Side-chain swaps in a nanobody against a putative Se/S carrier domain

The target is a putative Se/S carrier protein-like domain-containing protein from Eubacterium, and the sequence used may be just one domain of it. The site is a largely hydrophobic stretch of strands, bordered by loops and a helix.

Target sequence: MKEQDYYLLTFANTHAAMMAEGILKGLFEITIIPTLREISAGCGISIAIKALDIENVLKQLKTAKFDEALMDTYAVHHRDGKICPEPVCSK

Starting nanobody: QVQLQESGGGLVQAGGSLRLSCAASGSISSFLSVGWYRQAPGKQRELVAVILDGEPKYADSVKGRFTISRDNAKNTVYLQMDSLRPEDTAVYYCNAVPDYYTLPKYWGQGTQVTVSS

Backbone model:
């Protein structure tokens, strides 16, 4: 059985990560964590997003004109005691 | 289950210094993140400083003035606050995220920092 526990936003650099955090704080429950080792890109800062919130989070980033070229999105699943991030097509 | 307890808050004049401590019941070296947030009256809670996989990260408003550190043997995280300003007045909360699975977040009860002009 496949379970998706959350989405992970990853960023090209620290400035982008902190800008995204500033846009989303107070609007959504977000969690700042290190980028998963299974993801080999970016600045090491990630924002974890509840699955129910991801659509609205992405809409909020677009509304705030965040440069989405600086960001990638991953769906994170737990399988057989392992964490499995899978890329999501960005827009 | 992680328990967090802050201490070290108080009243200080602008330009002064304080050191906050957060004692944790778990091994902080294994946590994904551990750090400090603050909330001023009427404002949203905001990130101050966090250790992510051993690397300190800071909000721009505190860079160069605050230093986060940890003592793994004592399971304690510190926030050294120098050159304090009245705008730093807030309740400061310790926060920890132990693992990736359910992303549990644990918060302390908070410690008040008041910076007078």
């Amino acid at each position: 059985m496949k379970e998706q526990d959350y989405y992970l936003l990853t960023f090209a650099n620290t400035h982008a990560a902190m800008m995204a955090e500033g846009i989303l704080k107070g609007l959504f429950e977000i969690t700042i964590i290190p980028t998963l080792r299974e993801i080999s890109a970016g600045c090491g800062i990630s924002i974890a997003i509840k699955a129910l919130d991801i659509e609205n989070v992405l809409k909020q980033l677009k509304t705030a004109k965040f440069d989405e070229a600086l960001m990638d999105t991953y769906a994170v699943h737990h399988r057989d005691g392992k964490i499995c991030p899978e890329p999501v097509c960005s827009k | 289950q992680v328990q967090l307890q802050e201490s070290g808050g108080g009243l200080v004049q602008a330009g002064g210094s304080l050191r906050l401590s957060c004692a944790a019941s778990g091994s902080i070296s294994s946590f994904l993140s551990v750090g400090w947030y603050r909330q001023a009256p009427g404002k949203q809670r905001e990130l101050v400083a966090v250790i992510l996989d051993g690397e300190p990260k800071y909000a721009d408003s505190v860079k160069g003035r605050f230093t986060i550190s940890r003592d793994n043997a004592k399971n304690t995280v510190y926030l050294q606050m120098d050159s304090l300003r009245p705008e730093d007045t807030a309740v400061y909360y310790c926060n920890a995220v132990p693992d990736y699975y359910t992303l549990p977040k644990y918060w302390g009860q908070g410690t008040q920092v008041t910076v007078s002009s």

Residues are numbered sequentially along each chain, without an antibody numbering scheme. Swaps are always in the binder, and each step starts from the best design so far. All structures and effects on binding are computed, and none has been tested experimentally.

1. Y101F and L103P alter CDR3, where Y101 touches target H78, G81 and I83 and hydrogen-bonds to the G81 backbone, while L103 rests against target Y6 and I33. The model suggests that the pair lowers affinity. F101 loses G81 but gains a backbone hydrogen bond with H78, and P103 keeps only Y6. The missing hydroxyl or proline's rigidity could be responsible.

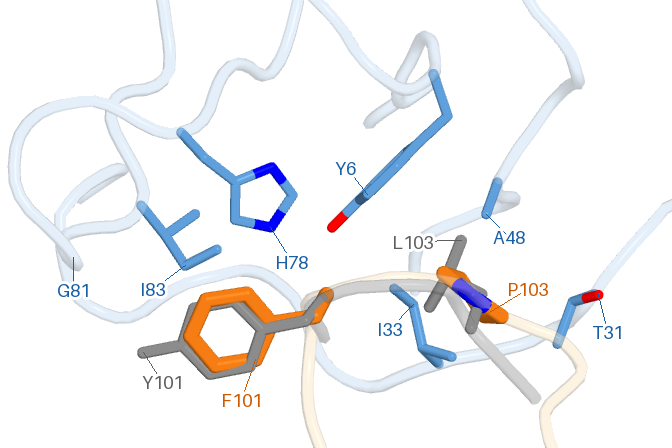
Y101F and L103P near target Y6, I33, H78, G81 and I83, with old side chains gray, new ones orange and target residues blue. Throughout, dashed lines are the polar contacts of just the one model drawn; the text goes by what most predictions agree on, which may be fewer bonds.

2. Y100A and L103N shrink two CDR3 side chains. Y100 touches target I33, L36 and I83 and makes hydrogen bonds involving backbone with Y6 and P34; L103 meets Y6 and I33. The swaps make predicted binding about the same. A100 touches Y6 and I33, N103 has no lasting contact, and binder Y101 moves to target Q4 and Y6. This rearrangement may offset the losses.

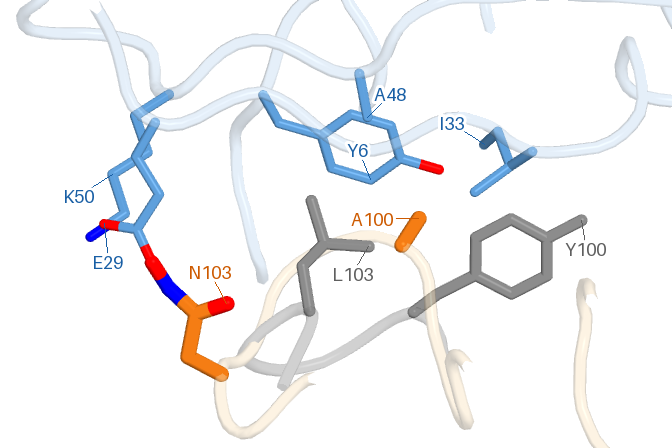
Y100A and L103N near target Y6, I33 and A48, with the old binder laid onto the new pose.

3. S33T changes a CDR1 serine hydrogen-bonded to the target I32 backbone. K105Q replaces a CDR3 lysine that forms a salt bridge with target E29, touches T31 and bonds to the I30 backbone. Predicted binding is on par with the best design so far. T33 keeps its bond, and Q105 hydrogen-bonds to T31, perhaps compensating for the lost salt bridge.

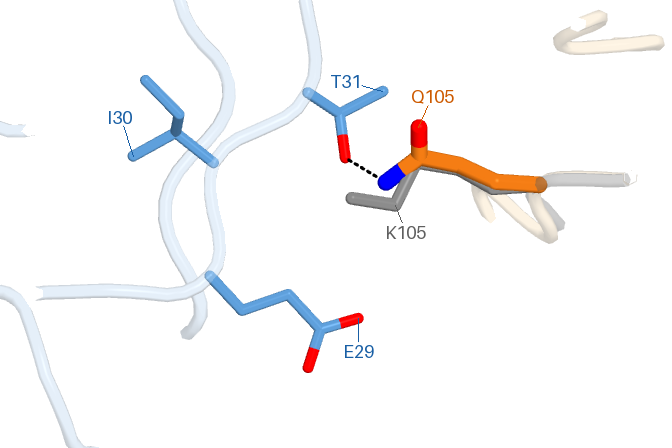
K105Q beside target E29, I30 and T31.

4. L32Y in CDR1 and L52V in CDR2 replace two leucines that both touch target I33 and P34, with L52 also reaching I32 and I45. Here, predicted binding gets much worse. The model cannot place the binder reliably, so crowding by the larger tyrosine is only a guess.

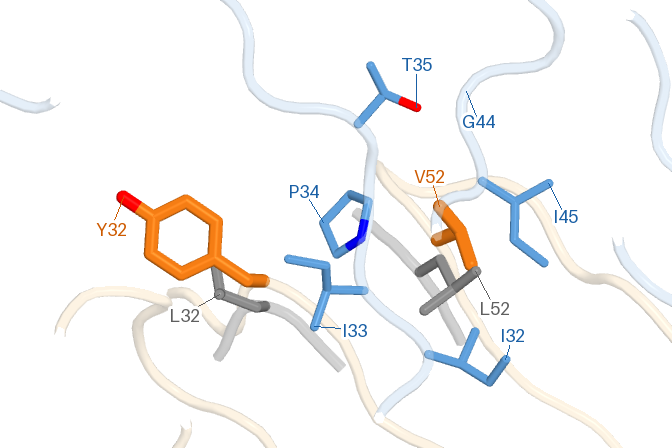
L32Y and L52V near target I32, I33, P34 and I45.

5. L52D puts a charge where leucine meets target I32, I33, P34 and I45, and L103F puts a ring where leucine meets Y6 and I33. The model suggests that affinity falls sharply, and it finds no trustworthy pose. Burying a carboxylate among hydrophobic residues is generally costly, but the phenylalanine may contribute too.

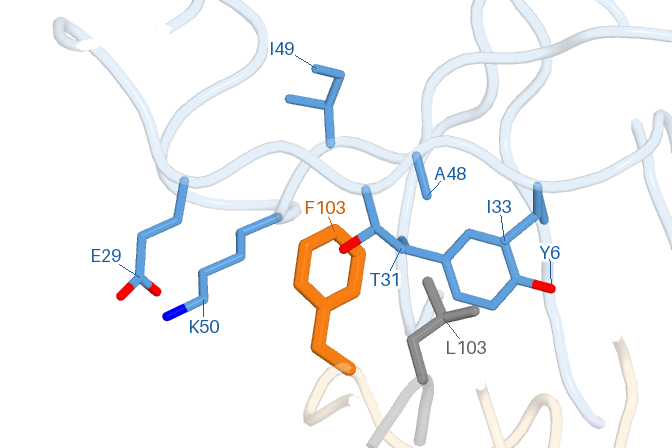
L103F near target Y6, I33 and A48.

6. L52V shortens the same leucine on the target's I32 to P34 stretch, while A59Y enlarges a CDR2 residue with no stable target contact. Together they make predicted binding weaker, and the pose is uncertain. Both designs with V52 fare poorly, but each carries a second swap, so valine cannot be singled out.

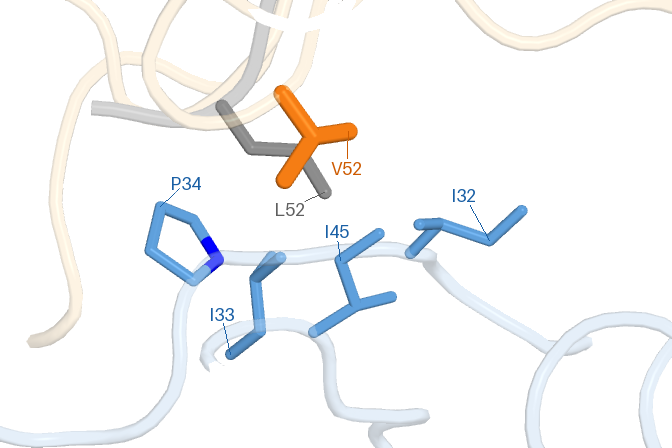
L52V near target I32, I33, P34 and I45.

7. D53F replaces a CDR2 aspartate touching target P34, and Y100M removes the ring lying against target I33, L36 and I83. Predicted binding is worse than that of the best design so far, with no dependable pose to explain it. Since alanine is tolerated at 100 in step 2, losing the ring is unlikely to be the whole reason.

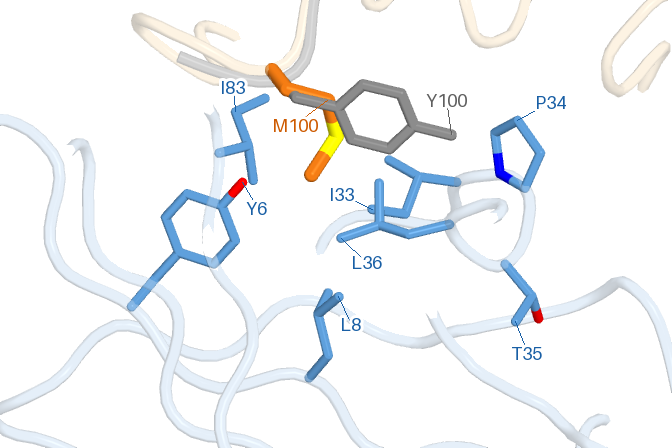
Y100M near target Y6, I33, P34, L36 and I83.

8. S33T alone adds a methyl group to the serine bonded to the target I32 backbone. Modelled binding stays about where it was. The hydrogen bond persists, so there appears to be room for the methyl, with no evident benefit.

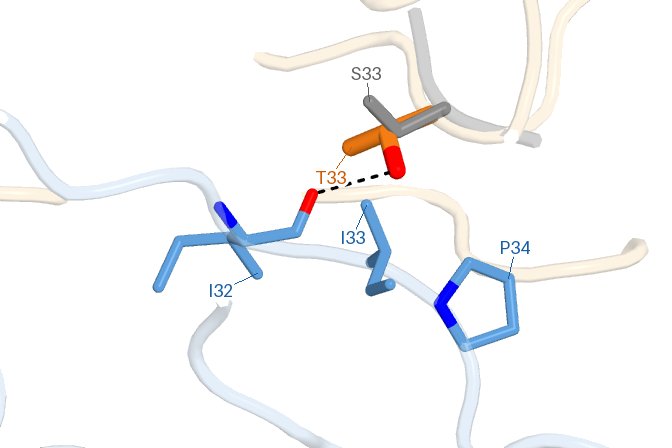
S33T beside target I32, I33 and P34.

9. Y100V and Y101P remove both CDR3 tyrosines, which between them cover target I33, L36, H78, G81 and I83. The model suggests that affinity is essentially unchanged. V100 makes no lasting contact, but P101 settles against target Y6, I33 and A48, and binder T102 hydrogen-bonds to target Q4. The loop seems able to find a comparable fit elsewhere.

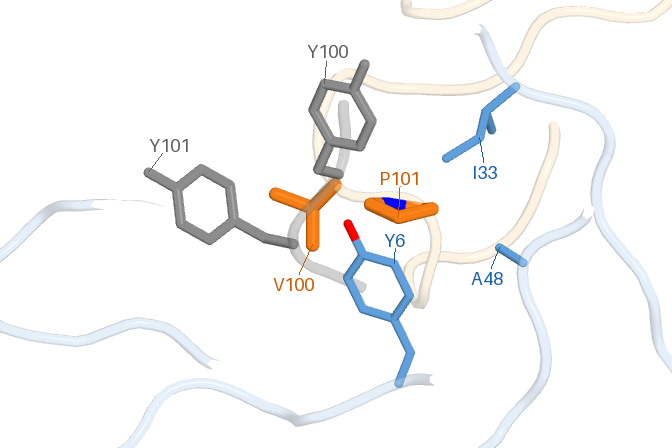
Y100V and Y101P near target Y6, I33 and A48, with the old binder laid onto the new pose.

10. P104K changes a CDR3 proline with no stable target contact, and K105Q again replaces the lysine paired with target E29. The swaps make predicted binding stronger, and both are carried forward. Q105 hydrogen-bonds to target T31 and the I30 backbone, binder L103 gains target A48, and K104 has no regular partner. Because K105Q brings no gain in step 3, removing the proline may help by letting the loop adjust.

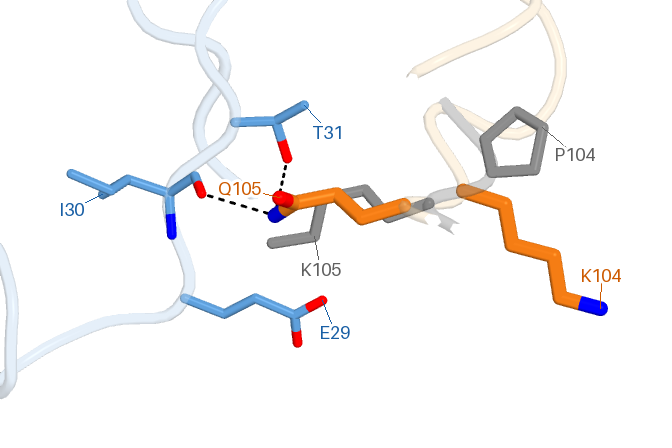
P104K and K105Q near target E29, I30 and T31.

11. K57Y replaces a CDR2 lysine that now touches target I45 and hydrogen-bonds to the C43 backbone. Predicted binding is better than that of the best design so far, and the swap is kept. Y57 gives up the bond and lies against target G44 and I45. Glycine has no side chain, so it plausibly leaves a flat surface that suits a ring.

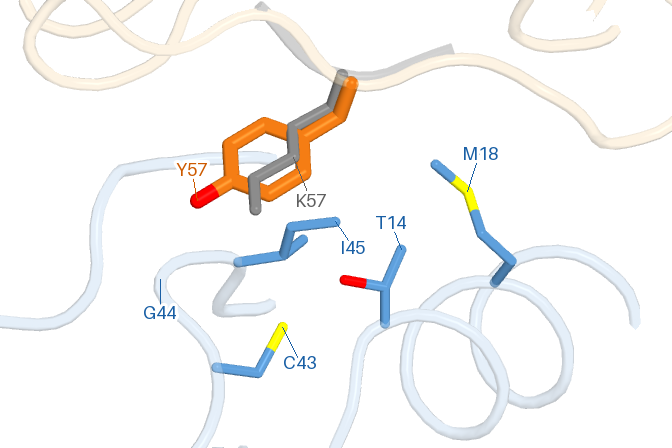
K57Y near target C43, G44 and I45.

12. S33R puts a long, charged side chain in place of the serine bonded to the target I32 backbone. Here, predicted binding gets far worse. That bond survives, but binder L47 loses target M18, and Q105 loses its bond to target I30. Arginine's bulk probably disturbs the fit across the interface.

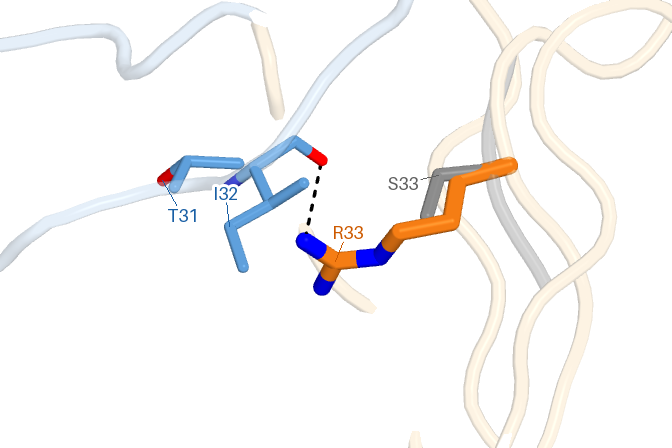
S33R beside target T31 and I32.

13. S33P changes that same bonded serine, and V97I enlarges a CDR3 valine touching target T31. The model suggests a large drop in affinity. I97 still meets T31, but P33 touches target P34 and loses the I32 bond, while binder L32 loses I33 and P34. Proline cannot donate a hydrogen bond, making it the likelier cause, although it is not tested alone.

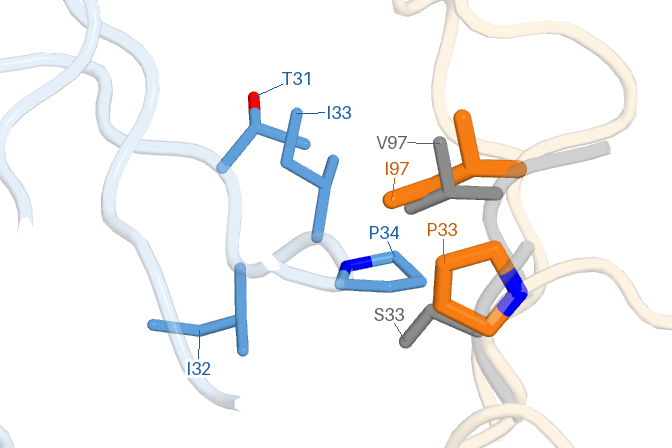
S33P and V97I near target T31, I32, I33 and P34.

14. S33T revisits the serine bonded to target I32, and E55R reverses the charge of a CDR2 residue with no stable target contact. The pair makes no real difference to predicted binding. T33 keeps the bond and R55 finds no partner, suggesting that charge here matters little.

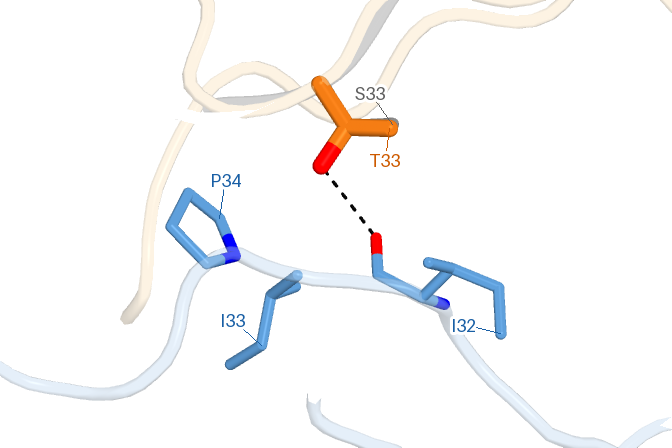
S33T beside target I32, I33 and P34.

15. L52A trims the leucine touching target I32, I33, P34 and I45, alongside E55R just off the interface. Modelled binding is level with the best design so far. A52 retains only P34, and R55 again engages nothing. Leucine's broad contact is apparently dispensable, so lost bulk alone is a poor explanation for the valine designs.

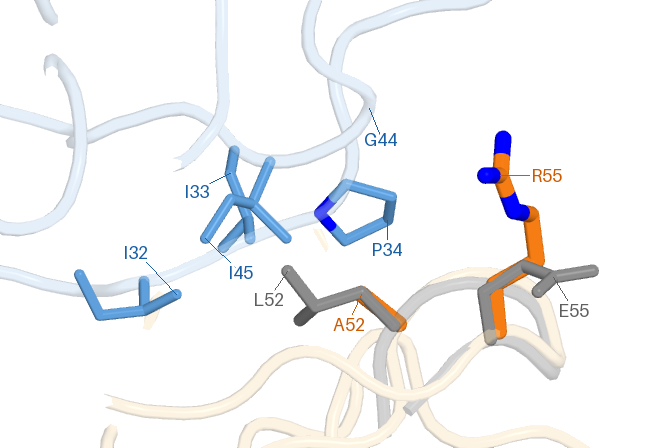
L52A and E55R near target I32, I33, P34 and I45.

16. Y57S removes the ring from target G44 and I45, and L103Q makes the side chain against target Y6 and I33 polar. Here, predicted binding gets much weaker. S57 only grazes target M18 and I45, while Q103 keeps just Y6. Losing the ring fits step 11 as an explanation, though the glutamine may add to the cost.

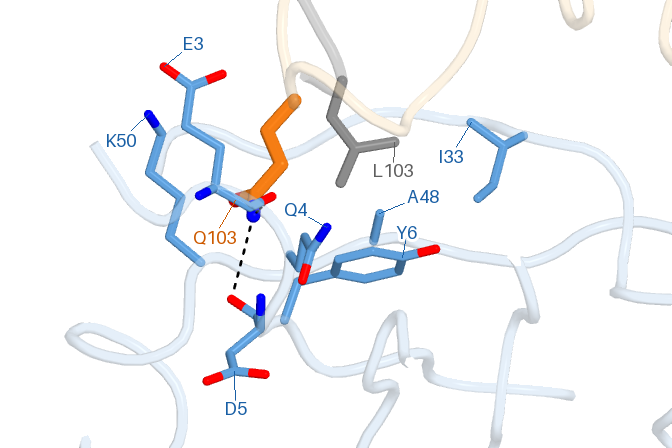
L103Q near target Y6, I33 and A48.

17. L32V and L52A shorten the two leucines that share target I33 and P34. The model suggests that affinity rises, and both swaps are kept. Each new residue touches only P34, while the binder's framework gains contacts: Q44 with target K25, and L47 with target E21, including a backbone hydrogen bond. Smaller side chains may let the nanobody settle toward the helix. As L52A brings no gain in step 15, L32V or the combination probably matters.

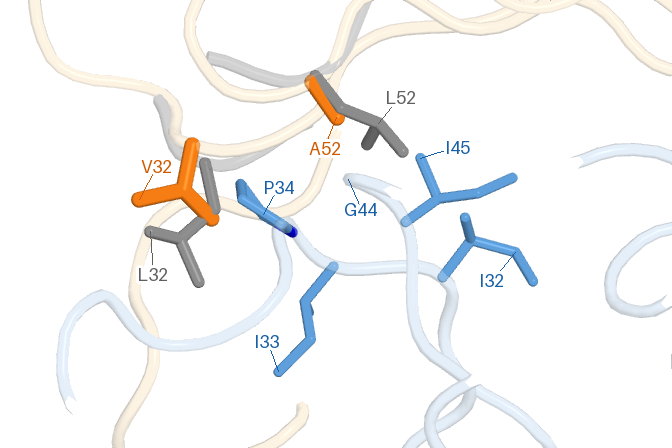
L32V and L52A near target I32, I33, P34 and I45.

The design from step 17 is the best overall, carrying L32V, L52A, K57Y, P104K and K105Q. It is predicted to bind far better than the start, and its interface is modelled with confidence.

Final nanobody: QVQLQESGGGLVQAGGSLRLSCAASGSISSFVSVGWYRQAPGKQRELVAVIADGEPYYADSVKGRFTISRDNAKNTVYLQMDSLRPEDTAVYYCNAVPDYYTLKQYWGQGTQVTVSS

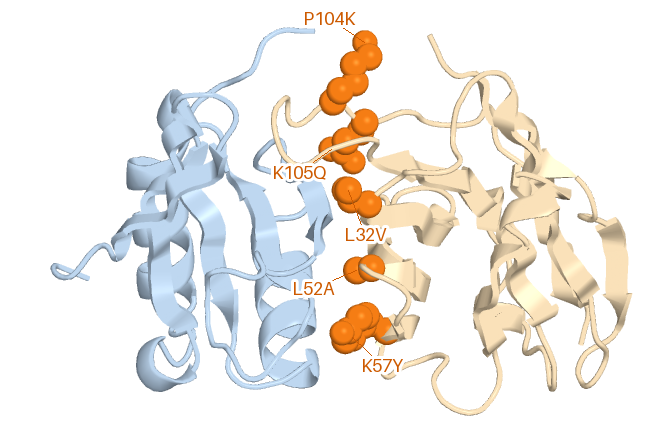
The final complex, with the target pale blue, the binder pale orange and side chains that differ from the start as orange spheres.

The predictions favor a binder that fits closely along target I30 to P34. At binder position 33, they favor a small serine or threonine, with the hydrogen bond to the target I32 backbone intact. They also favor compact nonpolar residues at 32 and 52 against target P34, a tyrosine at 57 over target G44 and I45, and, together with K104, a glutamine at 105 bonding to target I30 and T31.

Around this core, binder Y100, Y101 and L103 cover target Y6, L36, A48, H78 and I83, though this loop tolerates some rearrangement. Framework E46 pairs with target K25 and L47 meets target M18 and E21, but neither is varied.

The clearest thing to avoid is arginine at 33. With less certainty, because they are tested only in pairs, the predictions also disfavor proline at 33, tyrosine at 32, aspartate or valine at 52, serine at 57, and phenylalanine, glutamine or proline at 103.